Reshaping a minibinder for a cysteine dioxygenase family protein

The starting design is a 67-residue minibinder that rests two helices and a trailing, acidic tail against a cysteine dioxygenase family protein from a Xanthomonadales bacterium. All structures and effects on binding here are computed by a predictive model, not measured.

Target sequence: MSCPSFQPSHPLIQAVDRCVDSASDEVCTAALRKTLCQMIRNGQLQLPDEVYEPVTGHYARRELYRSDRYGYSMIAMTWGPGQGTPIHDHSGMWCVEGVIRGTIEVVQYEMTGCSGERFRFEERGCIQAGEGSAGSLLPPHEYHTIANPSDSEVAVSLHIYKGDMCRCAVFSPEGDNWYGRQWRDLGLD

Starting binder: MKTEEELLEELIELIDKIWLLKQMARNTKNEETKKRLKRKLRKARKKFAKKEKELPSMPDFDEEDEQ

Co-folded model of the target and the binder:
């Protein structure tokens, strides 16, 4: 059974609708980042209970809303202790994300070169993002890893994507900061 | 001189104003009122477009959490 979705009348949904309706991607992501941060810190977001339950072997992805009119989606991610991602992109879409519970470690990367099907990345920042933190990704600044640094606590983040985020590129290390690219289909839990 | 935060707040206010004007124009039955609302909407969209050019790129995550 999937998680219950947000209602169209929910304040966050109304805020996303207004932003995507009227703003460029740059302004939309900045406005949504601010709004999401405020709503989390003010206790205005109540997520379904199952979002706080990790799954074994991988972080969980649960879709809480999909806009028929505008096409954006909202995915809750549940990070069990030590769960994380490789370096990945977001299929050319912007993303706005906020931390609902716990802490995630976000490492930002810049793609600095390619040679055939090999890619070079350099770390540009590392941040410990706690509850009430929000961030955004907008191409070409779209590469990062996310991990739950706790060995005992669950972390939860909420992600808003421009569209249906069902596939991305992931980058696996091949030594000396070179990476190979693989395409990954992203399922729901 | 306006900060990035002040510019963003003004842009958010314009987003809300544009949304409200769109709803009011859609819902009114009076044609003269609808025309006035559409003129106000065009002005708000023009102001928004001009102002959004002033906003620089933003970082991935909120810088305040690095402390």

On the binder's first helix, Leu8, Leu11 and Ile12 cover a small nonpolar surface made of the target's Val27, Ala30 and Ala31, while Ile15 and Trp19 lie around target Arg18. Binder residues Glu9, Asp16 and Lys22 form salt bridges with target Lys34, Arg18 and Asp21, respectively. From the second helix, Phe48 and Glu52 meet the target loop around Ser24. In the tail, Phe61 lies on a patch of target strands that includes Val106, Ile127 and Ala134.

Each round applies one or more swaps to the parent sequence, meaning the best design so far, and is judged against it.

Round 1. What happens with I12V, in the first helix?

Prediction: The variant comes out behind. Ile12 sits snugly on target Ala31, whereas valine, one carbon smaller, only grazes it. The binder also shifts, and Phe48 and Phe61 give up some packing. Alanine projects so little that the binder probably has to supply the reach.

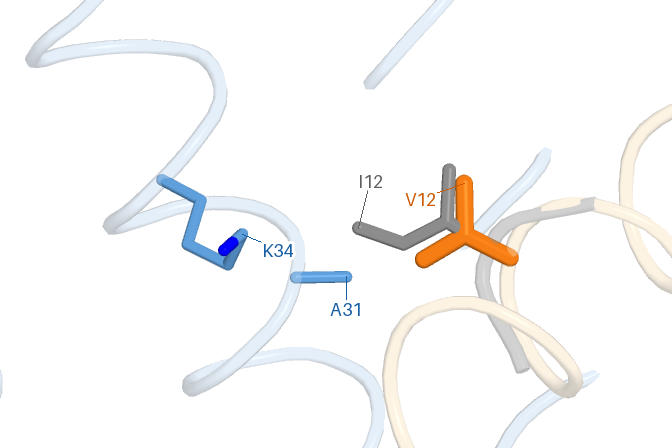
I12V beside target Ala31 and Lys34, with the old side chain in gray, the new one in orange and target residues in blue. These views use one predicted model apiece and draw its polar contacts as dashes; the text follows the consensus of the predictions, so the two can differ.

Round 2. How does E52H/D62R, in the second helix and tail, compare?

Prediction: The effect is negative. Glu52 hydrogen-bonds to the side chain and backbone of target Ser24, but histidine keeps only the packing on target Val27. Arg62 loses a backbone hydrogen bond to target Ala134 and brings positive charge near target Arg33. Either change could be responsible.

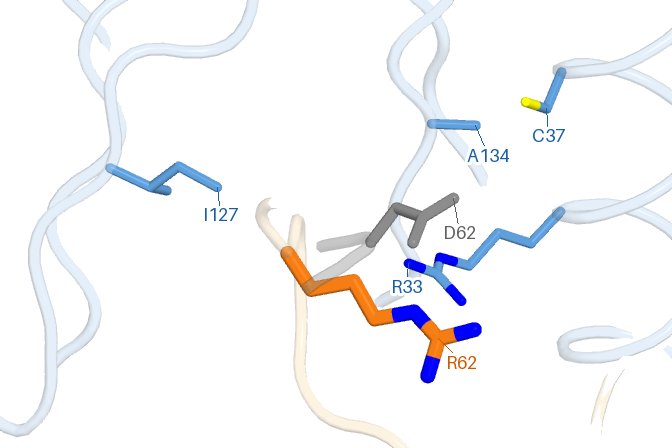
D62R among target Arg33, Cys37, Ile127 and Ala134.

Round 3. What does D16T/D60G do in the first helix and tail?

Prediction: The pair is about neutral, and the parent sequence stays. Thr16 rests against target Arg18 where aspartate makes a salt bridge. Gly60 gives up contact with target Gln108, but its backbone hydrogen-bonds to target Arg33 and Ser136. Losses and gains may cancel, or all may be minor.

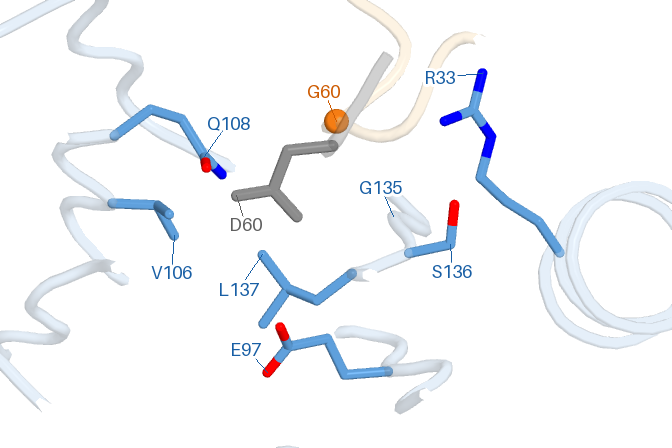
D60G with nearby target residues, including Arg33, Gln108 and Ser136.

Round 4. How does I12R fare in the first helix?

Prediction: This swap is harmful. Arginine only brushes target Ala31, Lys34, Thr35 and Gln38. Nearby, binder Leu8 loses Ala31, and binder Glu9 loses its salt bridge to Lys34. Together with the valine result, this suggests that position 12 depends on a close nonpolar fit, which length alone cannot provide.

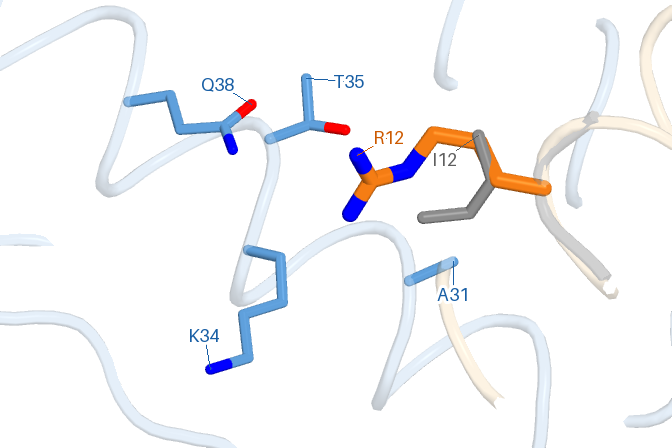
I12R next to target Ala31, Lys34, Thr35 and Gln38.

Round 5. What follows from E64D in the tail?

Prediction: Little changes, and the swap is not kept. Neither acid holds a lasting contact with the target, which may explain the indifference. Elsewhere, binder Asp60 gains a hydrogen bond to target His144, while Asp62 loses its bond to target Ala134.

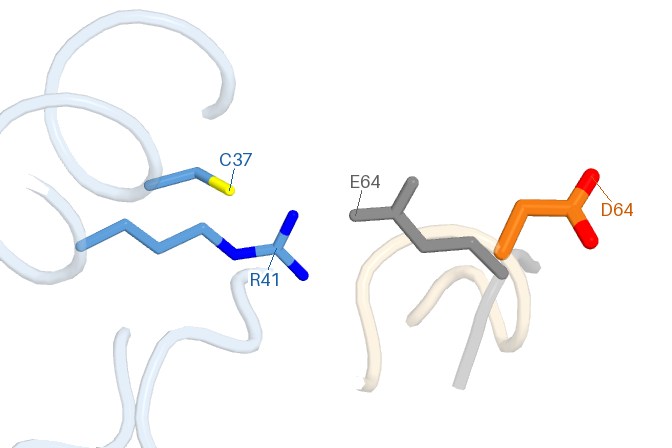
E64D shown with target Cys37 and Arg41.

Round 6. What is the effect of D60S/F61E, also in the tail?

Prediction: The variant is roughly level with the parent sequence, which stays. Ser60 loses target Gln108, Glu61 leaves the strand patch that phenylalanine covers, and the binder shifts. The contacts do not explain why so much can be lost at so little cost, but they warn that a well-packed residue need not be essential.

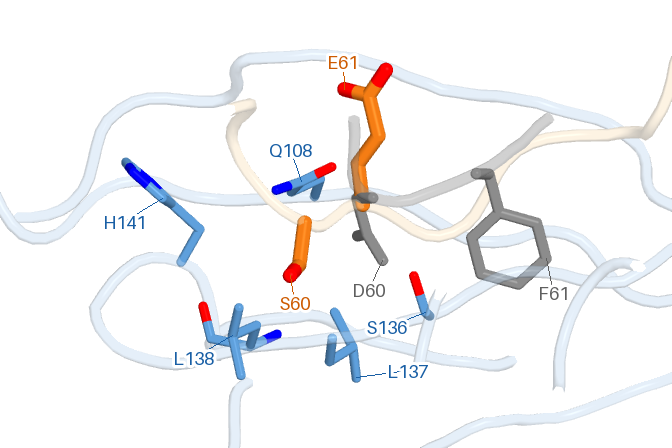
D60S/F61E near target Gln108, Ser136, Leu137, Leu138 and His141, with the old binder laid onto the new pose.

Round 7. Where does E52R/D65E, in the second helix and tail, leave the design?

Prediction: It falls far behind, and the model cannot place the binder reliably. In the parent sequence, Glu52 hydrogen-bonds to target Ser24, while Asp65 has no settled partner. Arginine's side chain cannot accept hydrogen bonds as glutamate does, making position 52 the likelier cause, though the swaps are not separated.

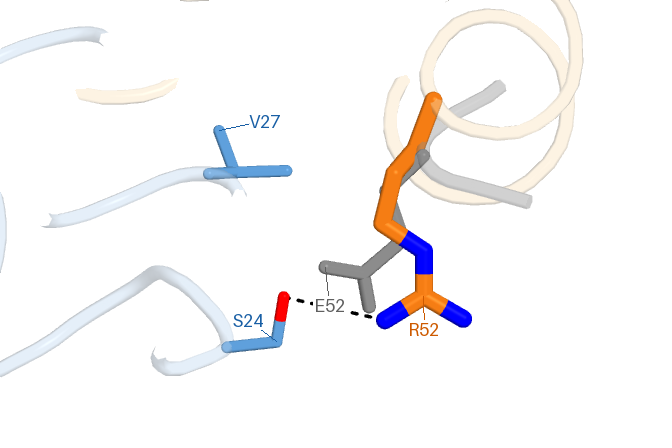
E52R with target Ser24 and Val27.

Round 8. What about E64A in the tail?

Prediction: The swap is harmless but brings no advantage, so it is set aside. Unlike the unengaged glutamate, Ala64 touches target Gly132 and makes a backbone hydrogen bond to target Ser133. These added contacts apparently count for little.

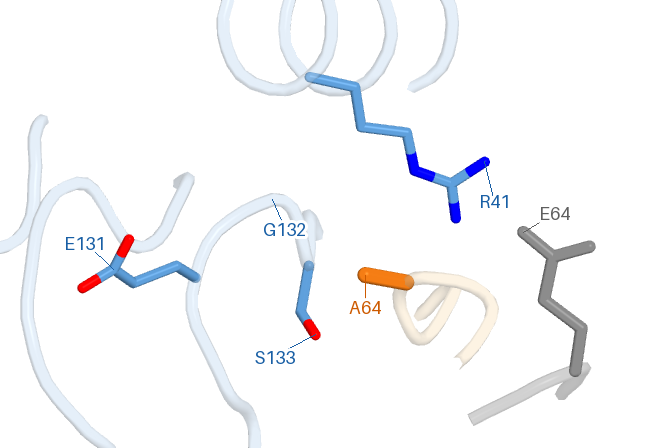
E64A near target Arg41, Glu131, Gly132 and Ser133, with the old binder laid onto the new pose.

Round 9. How does K22P/E52D, with a swap in each helix, turn out?

Prediction: The effect is strongly negative, with no dependable binding arrangement. Proline removes the charge that pairs with target Asp21 and tends to disrupt helices. Aspartate preserves the charge at position 52 but may be too short to reach target Ser24. Either or both could matter.

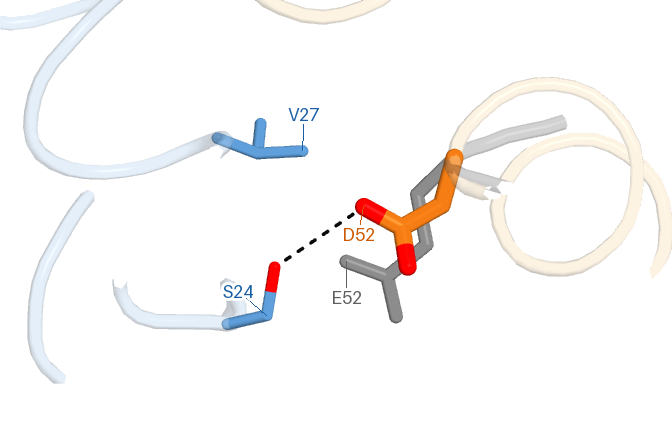
E52D with target Ser24 and Val27.

Round 10. What does L8M do in the first helix?

Prediction: It is very harmful. Leu8 lies against target Ala30 and Ala31, but with methionine the binder's placement becomes too uncertain to read contacts from. Branched leucine may fit this surface better than a flexible, unbranched chain, although the size of the loss is unexplained.

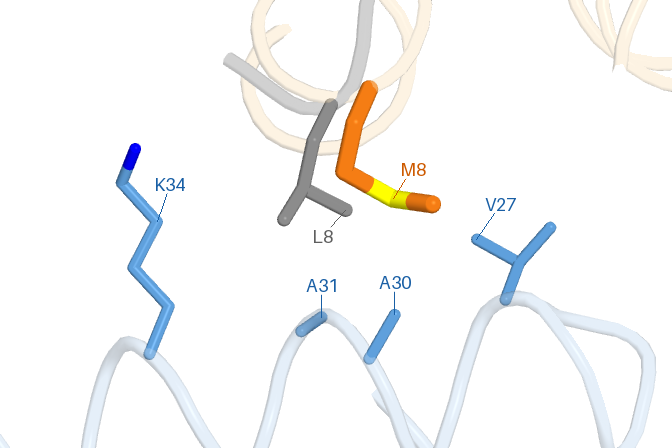
L8M beside target Val27, Ala30, Ala31 and Lys34.

Round 11. What comes of E66W, near the tip of the tail?

Prediction: The variant comes out ahead and becomes the parent sequence. Glu66 has no stable partner, whereas tryptophan spreads over target Glu97, Val99, Val106, Ile127, Ala129 and Ser133 through Gly135. Its backbone also hydrogen-bonds to that of target Ala134.

This is largely the patch that binder Phe61 occupies in the starting design. The pose shifts, and Phe61 moves toward target Gln108 and Gly125. The broad indole ring plausibly suits this mostly nonpolar surface, and the tail now rests both aromatic side chains on the target.

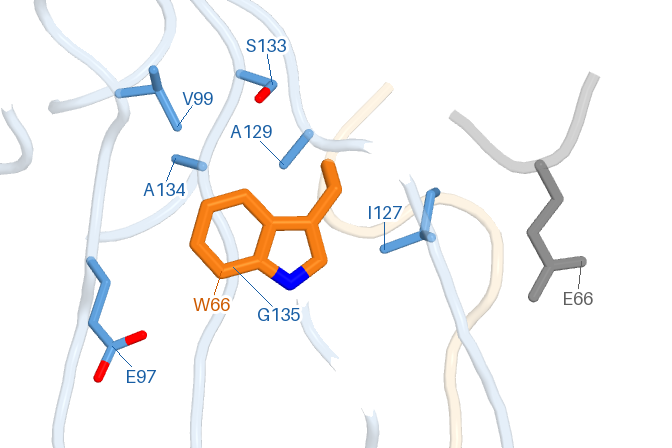
E66W among target residues including Glu97, Val99, Ile127 and Ala134, with the old binder laid onto the new pose.

Round 12. How does the design respond to I18A in the first helix?

Prediction: It comes out behind. Isoleucine and alanine both merely skim target Ser22, so the contacts offer no explanation. The larger side chain may support the binder's own structure.

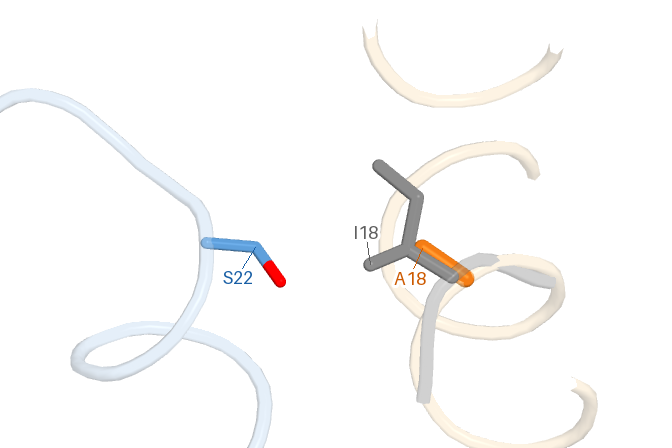
I18A beside target Ser22.

Round 13. What happens with E4K/L55Y, in the first helix and just beyond the second?

Prediction: The pair is helpful, and both swaps join E66W in the parent sequence. Leu55 has only a glancing contact with target Val27 by this stage, while tyrosine packs against it. Binder Glu52 also gains packing on target Ser24, and Phe61 trades target Gly125 for Arg124.

Position 4 has no persistent target contact before or after. The ring's greater reach is therefore an appealing explanation, but a contribution from the charge reversal cannot be excluded.

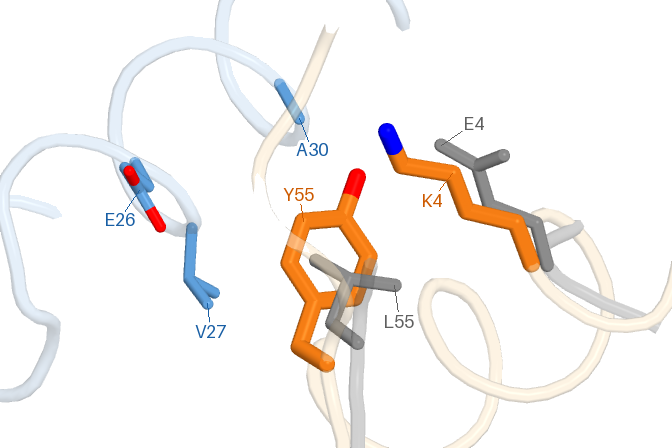
E4K/L55Y with target Glu26, Val27 and Ala30.

Round 14. How does E52V/Y55H, around the end of the second helix, compare?

Prediction: The variant lands far behind. Val52 still touches target Val27, but its side chain cannot hydrogen-bond to target Ser24. His55 loses tyrosine's hold on Val27, and binder Phe48 loses target Ser22. Weakening these neighboring contacts together probably loosens this part of the interface.

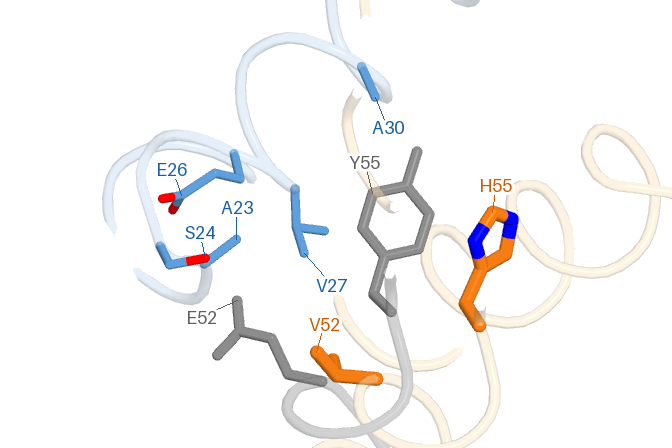
E52V/Y55H near target Ala23, Ser24, Glu26, Val27 and Ala30.

Round 15. What does E52F/P56S do in the same region?

Prediction: The effect is large and negative. Phe52 preserves packing on target Ser24 and Val27 but lacks glutamate's hydrogen bonds. Ser56 gains a hydrogen bond to target Glu26, where proline has no regular contact. Packing seems a poor substitute for the bonds to Ser24, although losing proline's rigidity could also hurt.

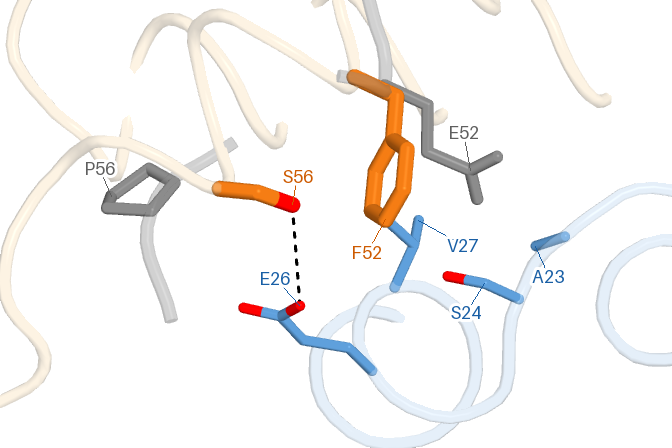
E52F/P56S near target Ala23, Ser24, Glu26 and Val27.

Round 16. What is the result of E9D/D16R along the first helix?

Prediction: There is no clear difference, and the pair is not adopted. Asp9 maintains the salt bridge to target Lys34. Arg16 replaces the salt bridge to target Arg18 with packing against it, despite their like charges. As with threonine in round 3, the bridge at position 16 appears dispensable, perhaps because water screens the charges.

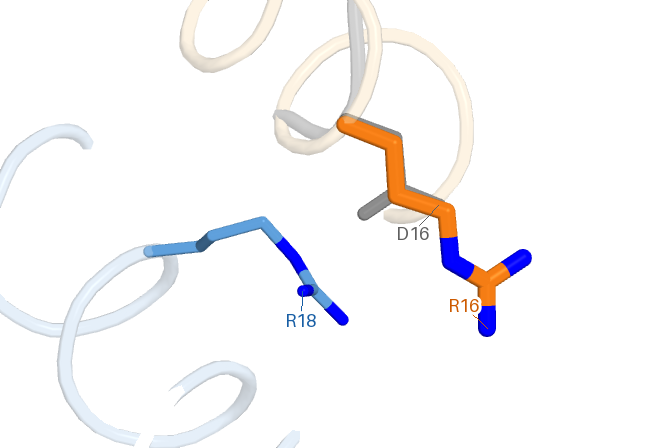
D16R beside target Arg18.

Round 17. How does S57Q in the tail fare?

Prediction: It is essentially a tie, so the parent sequence stands. Serine has no consistent target contact, and glutamine only just reaches target Glu26. Binder Asp60 loses its contact with target His141 at no evident cost.

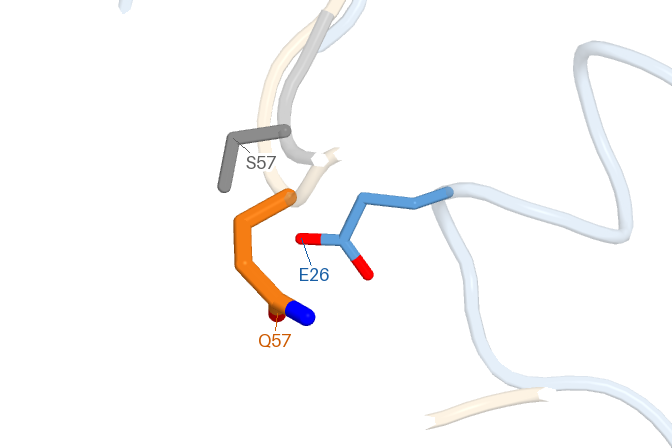
S57Q beside target Glu26.

Round 18. What follows from E52L/Y55F, where the second helix meets the tail?

Prediction: The pair is strongly harmful. Leu52 loses the hydrogen bonds to target Ser24 and scarcely meets that residue or Val27. Phe55 still covers target Val27 and adds Glu26. Since the ring's packing survives, the missing glutamate is the likelier cause, though tyrosine's hydroxyl is not tested separately.

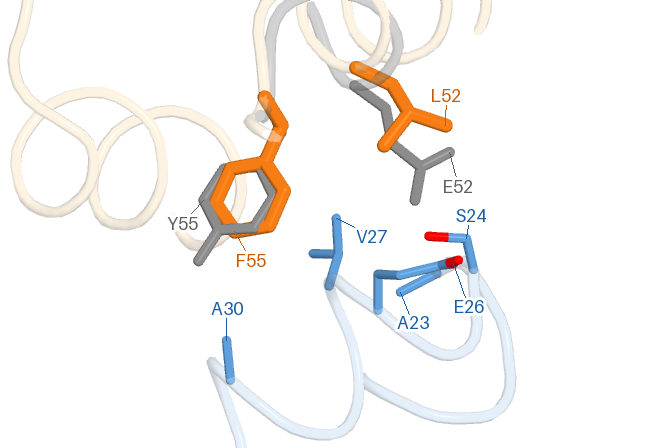
E52L/Y55F near target Ala23, Ser24, Glu26, Val27 and Ala30.

The best design overall carries E4K/L55Y/E66W. It comes out far ahead of the starting design in the prediction, and its interface is modelled with confidence.

Final binder: MKTKEELLEELIELIDKIWLLKQMARNTKNEETKKRLKRKLRKARKKFAKKEKEYPSMPDFDEEDWQ

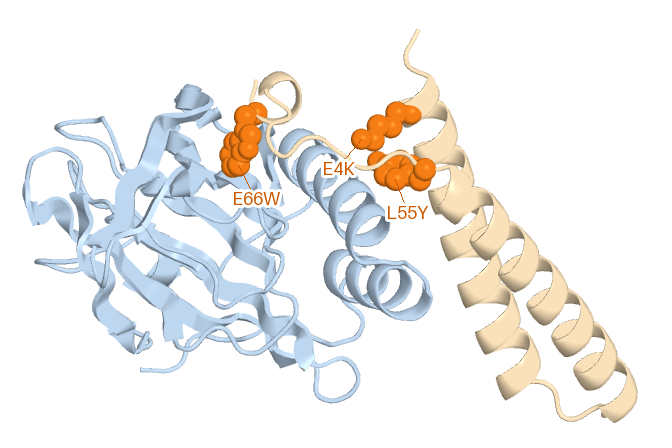
The whole final complex, with the target in pale blue, the binder in pale orange and the E4K/L55Y/E66W side chains as orange spheres.

For this target, the predictions favor closely fitted nonpolar side chains over Val27, Ala30 and Ala31. The binder supplies Leu8, Leu11 and Ile12, along with Tyr55, whose benefit is seen only together with Lys4. Methionine at position 8, valine or arginine at 12, and alanine at 18 are each predicted to be harmful.

At target Ser24, the predictions favor binder Glu52, which can accept hydrogen bonds from both side chain and backbone. Every variant that replaces it falls behind, usually far behind. Each also carries another swap, so the case rests on the repeated pattern.

On the target's strand patch around Val106, Ile127 and Ala134, the predictions favor tryptophan at binder position 66, the only gain traced to a single swap. They are tolerant of the changes tried at binder positions 9, 16, 57 and 64, and at 60 and 61 before Trp66 is present. Overall, they favor keeping the first helix's nonpolar fit, avoiding any replacement of Glu52, and giving the tail a large aromatic ring to lay on the strands.